User: This site poses a mixed chemical problem. A greasy phenylalanine and valine lie close to arginines, lysines, a histidine and an asparagine, so a binder must cover oil and satisfy charge on one small surface. The target is a PadR family transcriptional regulator from the PVC group, and the binder is an 85-residue minibinder.
Target: MAKTDLLQGTLDMLILKSLQLEPMHGFGISVRIRQISSEVLRVEQGSLYPALYRLEEQGWITSDWGISENNRKAKFYEITKLGRKQLERETANWARLSLAINTVLGAKLEDLG
Starting binder: EIIFSFKELMSLLYNMMNNLGEAFEGVKSKKEKEKLKEEFKSKLKDMRKMAPHLPEKEKKKLEDFMDEFEFDFLDALDSMEDDDD

In silico complex, binder last:
């Protein structure tokens, strides 16, 4: 089966939101997004890890090596203060974009006026 | 003798991550878990053999990604409930 398509440009805010709830290692972030969305959103690992690197370069998340509950080395990510501000901006932008898109999708020929 | 660019190796790594992530979602038994773990280790070993010719900075970046994913994937597998049957 083809993977669930994420709308382009939404991954970063989903990661930031997941980490706002609780710090987590990379694979756990993808699981959390899937669970919260009731299995609708699926994040590919090959998209997730590059996004984590990019978000850390921006200073929106930080990482540190720690020990998982299975006594295994794991890299845990945590949202920063700047990341929380970025999440607020991304959320507001999504609200405007989704409203605009729905307006276009609801347009009728008479609206071209 | 096979020479891959950094971009090609990163692309192969991302594709491997995607394939293993899909396989992970299908795991339901301890036997399937151990098979996937062994397949993963084998694929990762092969990937590490493709990196030695890279400039040191790029080689380190590729190895860091592989290490992070390896630990995460193995931890996720260990956290799974499975059926010993």
How should I read the answers you give?

Model: As computation throughout. The structures are models, and each verdict reflects how favorably a structure prediction model rates that variant's interface; nothing here is measured. Each round is compared with the working design, the best so far.

User: First round: K61I and D72S, both in the binder's helix 3. Lys61 packs against the target's Tyr53. Asp72 hydrogen-bonds to Tyr49 and to the backbone of Gly26 and Phe27, and also packs on Phe27. Does the binder bind better with these swaps?

Model: Yes, better, by prediction, and both swaps join the working design. Ile61 has no steady contact with the target. Ser72 hydrogen-bonds to His25 and to the backbone of Phe27, while binder Phe24 now reaches Val31 as well. A small polar side chain probably suits this spot, though the round can't separate the two swaps.

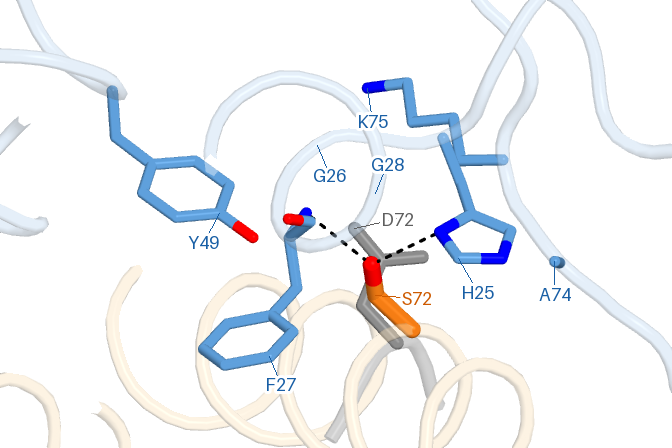
Close-up of D72S, with the old side chain gray, the new one orange and target residues including His25, Phe27 and Tyr49 blue. The close-ups each come from a single predicted structure, whose polar contacts are dashed; only those that persist from model to model count as bonds in the text.

User: Next, M17H in helix 1 with A76Y in helix 3. Met17 packs on the target's Gln45 and Tyr49, and Ala76 on Phe27. Does this variant still hold onto the target as well as before?

Model: No, it is predicted to hold on far less well, so the working design stays as it was. The model settles on no reliable placement for either new residue. One plausible reading is that a polar ring replaces flexible grease at 17 while a bulky one crowds 76, but the two effects can't be told apart.

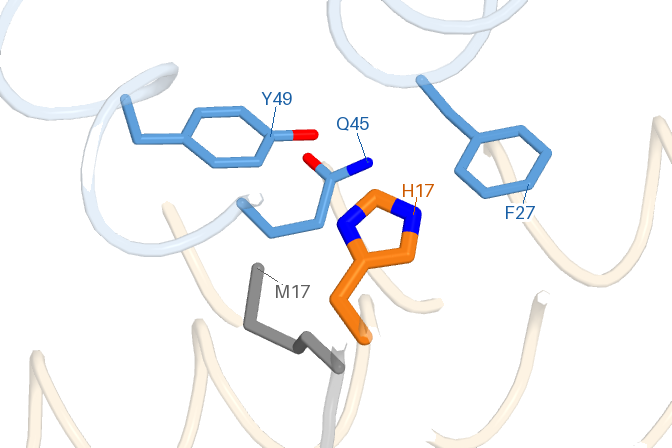
Close-up of M17H, with the target's Phe27, Gln45 and Tyr49.

User: Now S72I and D75A, on helix 3. Ser72 has the His25 and Phe27 bonds you described. Asp75 hydrogen-bonds to the target's His25, Ser68 and Asn70, packs on His25 and Arg72, and its own backbone bonds to Asn70. Do these swaps improve or worsen binding?

Model: They worsen it, and by a lot, in the prediction; neither is kept. Again the modelled pose is too uncertain to read contacts from. Both swaps remove side chains that can hydrogen-bond, which likely hurts at such a polar patch.

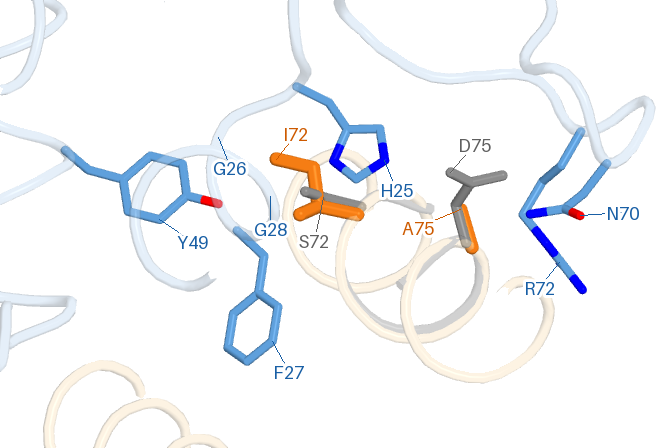
Close-up of S72I and D75A, the variant laid onto the earlier design's pose, with target residues including His25, Asn70 and Arg72.

User: Take M17T with D75T. Met17 still packs on Gln45 and Tyr49, and Asp75 still has its bonds to His25, Ser68 and Asn70. What would you expect this pair to do to the strength of binding?

Model: Probably weaken it greatly; the working design is unchanged. Thr17 keeps Gln45 but loses Tyr49, and Thr75 only packs on His25. Binder Asp78 also loses its salt bridge with the target's Arg72. Threonine is shorter than methionine and lacks aspartate's charge, so either swap could contribute.

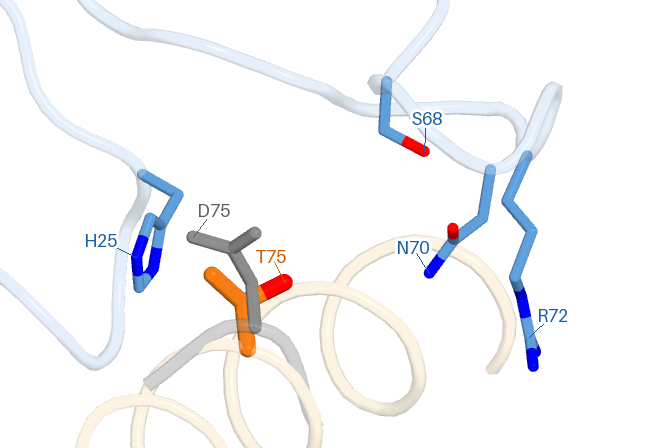
Close-up of D75T, with the target's His25, Ser68, Asn70 and Arg72.

User: Back to helix 1, with N18D and G21A. Asn18 hydrogen-bonds to the backbone of the target's Gln45, and Gly21 just grazes Phe27. Does the binder bind better with both?

Model: Yes, better, the model predicts, and both are carried forward. Asp18 keeps the bond to Gln45's backbone and packs on Gln45 and Glu44, despite sitting near Glu44's like charge. Ala21 now packs on Phe27. The added methyl group probably helps cover that ring, but the share owed to each swap is unknown.

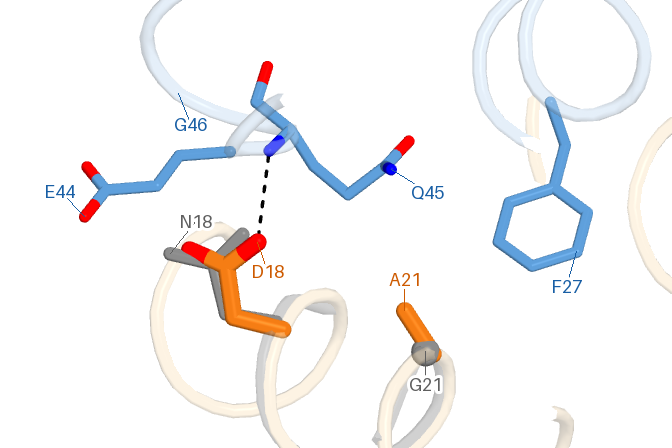
Close-up of N18D and G21A, with the target's Phe27, Glu44, Gln45 and Gly46.

User: What about D18N with E25K, also on helix 1? Asp18 has the contacts just described, and Glu25 forms salt bridges with the target's Arg34 and Arg42. Does the variant hold on as well as before?

Model: No, much less well, according to the prediction, and the working design stands. Asn18 keeps the bond to Gln45's backbone. Lys25 only brushes Arg34, and its salt bridges are gone, although binder Glu22 picks one up with Arg42. Placing a positive charge near two arginines is the likelier fault, but D18N isn't cleared.

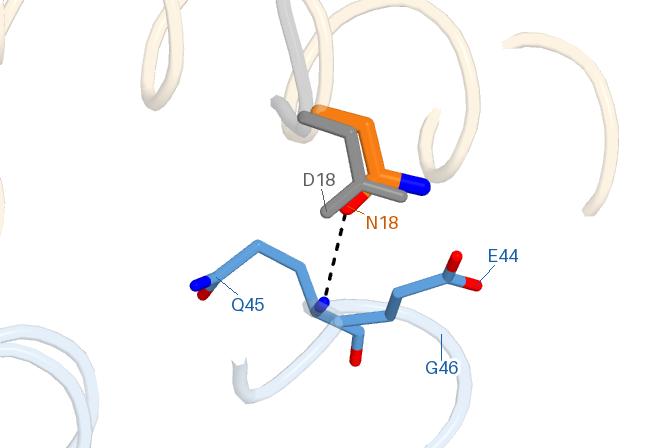
Close-up of D18N, with the target's Glu44, Gln45 and Gly46.

User: On helix 3, consider F71M and F73Y. Phe71 packs on the target's Trp65 and Lys73, and Phe73 on Phe27. Do they improve or worsen binding?

Model: Neither; the pair looks neutral in the prediction, so it isn't adopted. Met71 still packs on Trp65 and Lys73, and Tyr73 still packs on Phe27. Both newcomers are large enough to keep the same contacts, which fits the result.

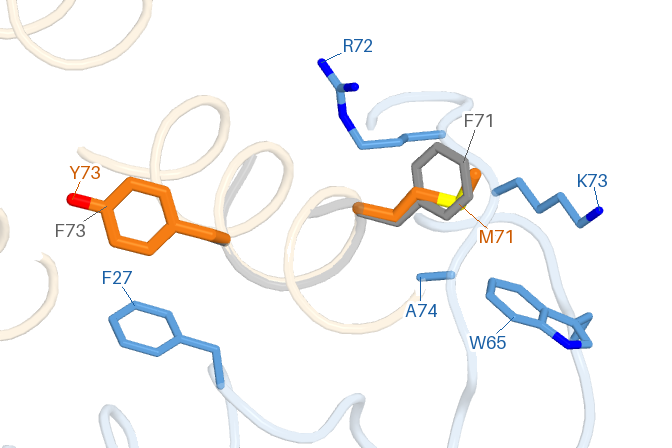
Close-up of F71M and F73Y, with target residues including Phe27, Trp65 and Lys73.

User: Next come F71G and A76T in helix 3, plus D82V in the tail loop. Phe71 packs on Trp65 and Lys73, Ala76 on Phe27, and Asp82 has no steady contact. What would you expect of binding strength?

Model: Probably a gain, and all three swaps enter the working design. Gly71 only skims Arg72, Lys73 and Ala74, so the Trp65 packing is lost. Thr76 packs on Phe27 and Val31, and Val82 still touches nothing steadily. The extra grease contact at 76 may outweigh the loss at 71, but the trio was not split.

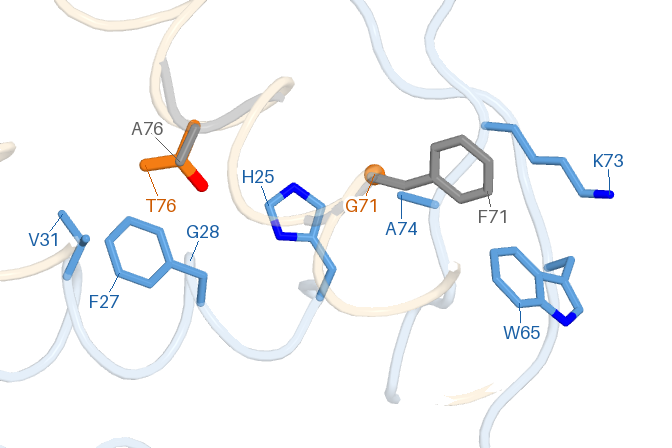
Close-up of F71G and A76T, with target residues including Phe27, Val31, Trp65 and Lys73.

User: Then F24Y in helix 1 and F65M in helix 3. Phe24 packs on the target's Phe27 and Val31, and Phe65 on Tyr49. Is the binder better with them?

Model: No, about the same by prediction, and the working design keeps both phenylalanines. Tyr24 still packs on Phe27 and Val31, and Met65 on Tyr49, though Thr76 loses Val31. Similar bulk probably preserves most of the packing.

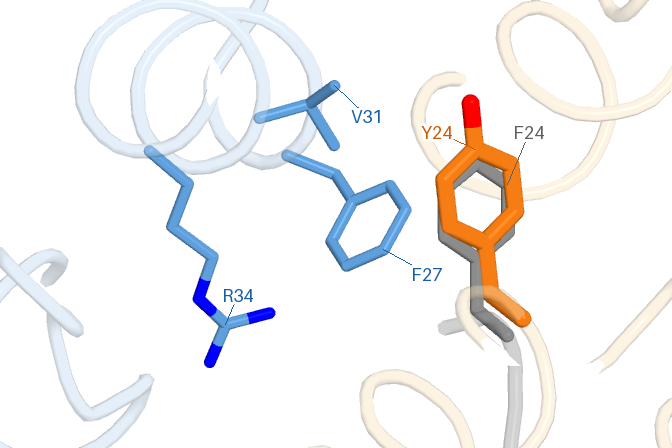
Close-up of F24Y, with the target's Phe27, Val31 and Arg34.

User: Try Y14T and F24Y, both in helix 1. Tyr14 packs on the target's Gln45, Gly46 and Tyr49, and Phe24 on Phe27 and Val31. Does this variant hold on as well?

Model: No, far less well in the prediction; neither swap is kept. The modelled pose shifts. Thr14 keeps Gln45 and Tyr49, but Tyr24 has no steady contact, and Ala21 comes off Phe27. Losing cover over Phe27 fits the drop, but the contacts don't show what sets off the shift.

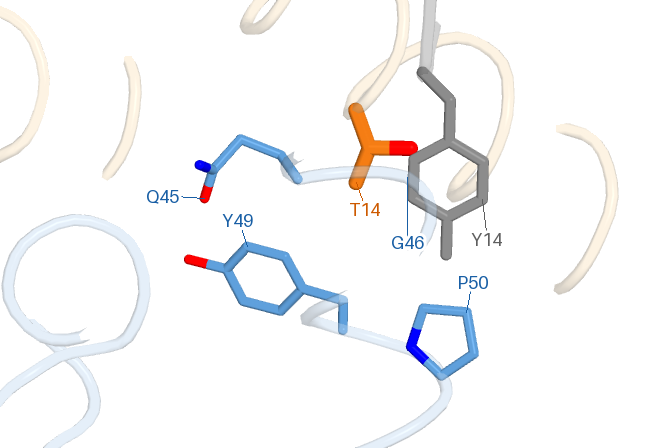
Close-up of Y14T, with the target's Gln45, Gly46, Tyr49 and Pro50.

User: Keep Tyr14 and pair F24Y with K59E, in helix 3. Phe24 packs on Phe27 and Val31, while Lys59 has no steady contact. Is binding improved or worsened?

Model: Worsened, the model predicts, so the working design holds. The pose shifts again: Tyr24 loses Phe27 and Val31, Ala21 leaves Phe27, and Glu59 touches nothing steadily. Phe27 is again poorly covered, which probably matters, but the contacts don't reveal which swap moves the binder.

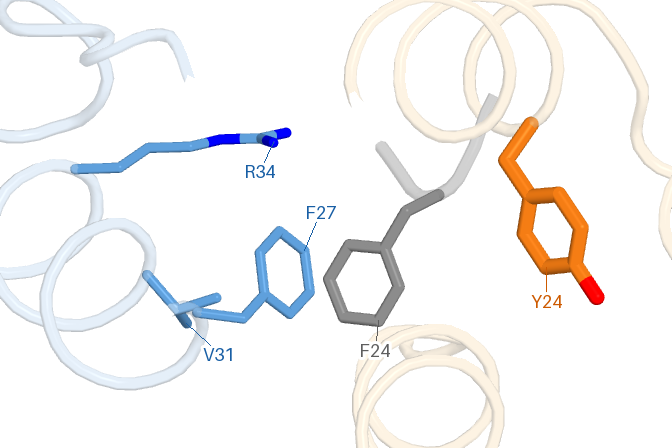
Close-up of F24Y, with the target's Phe27, Val31 and Arg34.

User: Now Y14H, D67F and D75V. Tyr14 packs on Gln45, Gly46 and Tyr49; Asp67, in helix 3, barely meets Trp65; Asp75 has its bonds to His25, Ser68 and Asn70. What would you expect?

Model: Probably weaker binding, and none is taken up. His14 packs only on Gly46. Phe67 gains packing on Trp65 and Lys73, while Val75 packs on His25, Ser68 and Arg72 without any hydrogen bond. Grease at 75 likely leaves polar partners unsatisfied, though Y14H may also cost something.

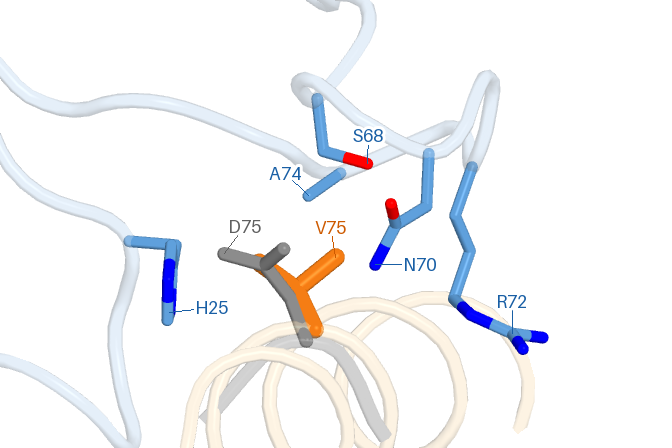
Close-up of D75V, with target residues including His25, Ser68, Asn70 and Arg72.

User: A milder change at 75, then: D75N, with F73L. Phe73 packs on Phe27, and Asp75 keeps its usual bonds. Does the binder bind better?

Model: No, worse, by prediction, and the working design stays put. Leu73 still packs on Phe27. Asn75 keeps its bond to Ser68 and its backbone bond to Asn70, and adds bonds to the backbone of Arg72 and Lys73, but loses the one to His25. Asparagine also lacks the negative charge that suits nearby Arg72, a possible reason, with F73L a second suspect.

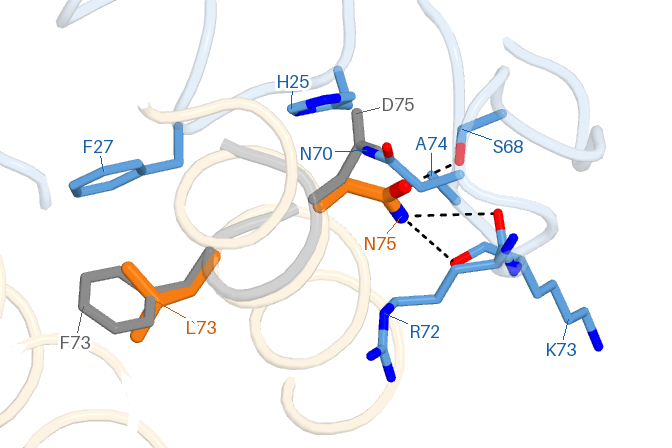
Close-up of D75N and F73L, with target residues including His25, Phe27, Asn70 and Arg72.

User: Consider K41E in helix 2 and S79D near the end of helix 3. Lys41 has no steady contact, and Ser79 hydrogen-bonds to the target's Asn70. Does the variant hold on as well?

Model: Yes, just as well in the prediction, but with no gain the swaps are left out. Asp79 keeps the bond to Asn70, Glu41 stays clear of the target, and binder Glu25 adds a salt bridge with the target's Lys3. Serine and aspartate can both hydrogen-bond to asparagine, which fits.

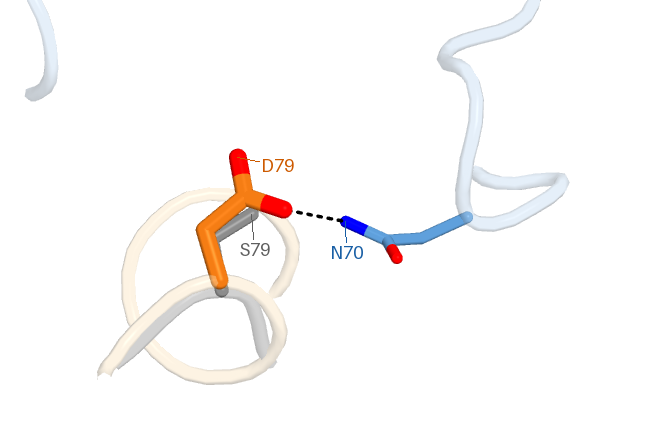
Close-up of S79D, with the target's Asn70.

User: Y14T and F24Y again, this time with F65M. Tyr14 packs on Gln45, Gly46 and Tyr49, Phe24 on Phe27 and Val31, and Phe65 on Tyr49. Does the trio improve or worsen binding?

Model: Neither; it is predicted to be about neutral, and the working design doesn't change. Thr14 packs only on Gly46 and Met65 just grazes Tyr49, yet Tyr24 keeps Phe27 and Val31. Holding that greasy contact may be what spares this variant. Why F65M accompanies the unshifted pose, the contacts don't explain.

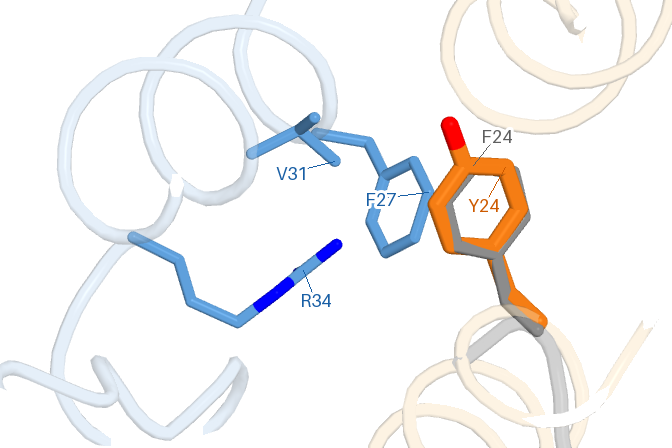
Close-up of F24Y, with the target's Phe27, Val31 and Arg34.

User: And G26K in helix 1, K60E in helix 3 and D84N in the tail? None of these binder residues has a steady contact. What would you expect them to do?

Model: Probably nothing, so they aren't adopted. The new residues don't touch the target steadily either, which fits a neutral prediction.

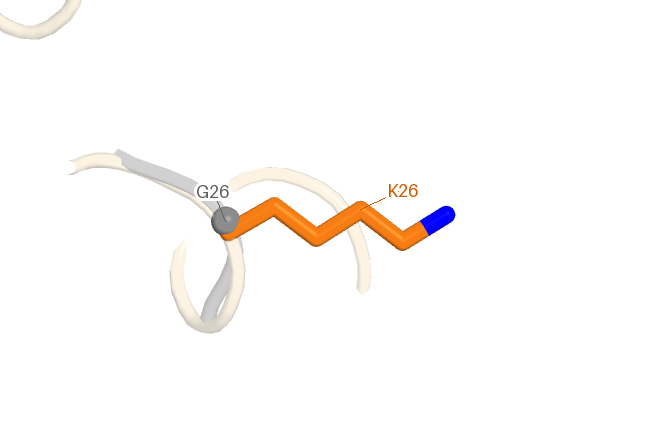
Close-up of G26K, where no target residue is close enough to be drawn.

User: Where does that leave the design?

Model: The best is the working design with K61I, D72S, N18D, G21A, F71G, A76T and D82V. It is predicted to bind far better than the start, with a confidently modelled interface.
Final binder: EIIFSFKELMSLLYNMMDNLAEAFEGVKSKKEKEKLKEEFKSKLKDMRKMAPHLPEKEKKILEDFMDEFEGSFLDTLDSMEVDDD

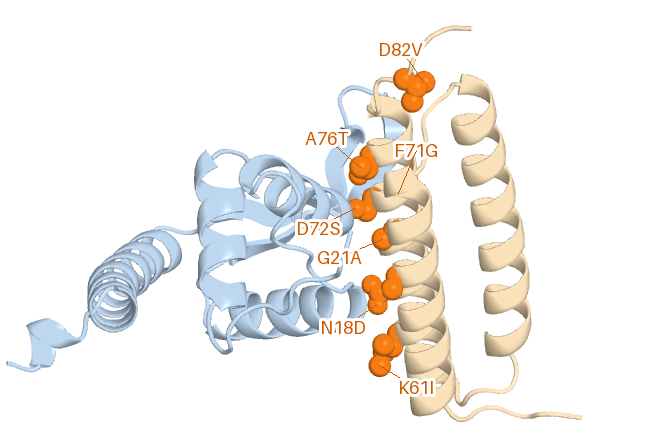
The whole final complex, target pale blue and binder pale orange, with side chains that differ from the start as orange spheres.

User: So what does this target want from a binder?

Model: The predictions favor grease over the target's Phe27 and Val31, with polar and negative groups around it. Phe24, Ala21, Phe73 and Thr76 supply the grease. Position 24 needs an aromatic that stays seated: tyrosine holds its place alongside F65M but not in the pairings without it. At 76, small looks safer than bulky, and at 71 a large side chain seems dispensable.

Asp75 is the most consistent polar anchor, facing His25, Ser68, Asn70 and Arg72. Alanine, threonine, valine and asparagine there all come with predicted losses, though always alongside another swap. Ser72 suits the spot by His25, where isoleucine appears in a failed pair. Glu25 belongs opposite Arg34 and Arg42, so avoid a positive charge there. Met17 looks worth keeping against Gln45 and Tyr49, since histidine and threonine both fall in much weaker pairs. Asp18 is favored on similarly shared evidence, and position 79 accepts serine or aspartate. Swaps that never touch the target offer little reason to expect a gain.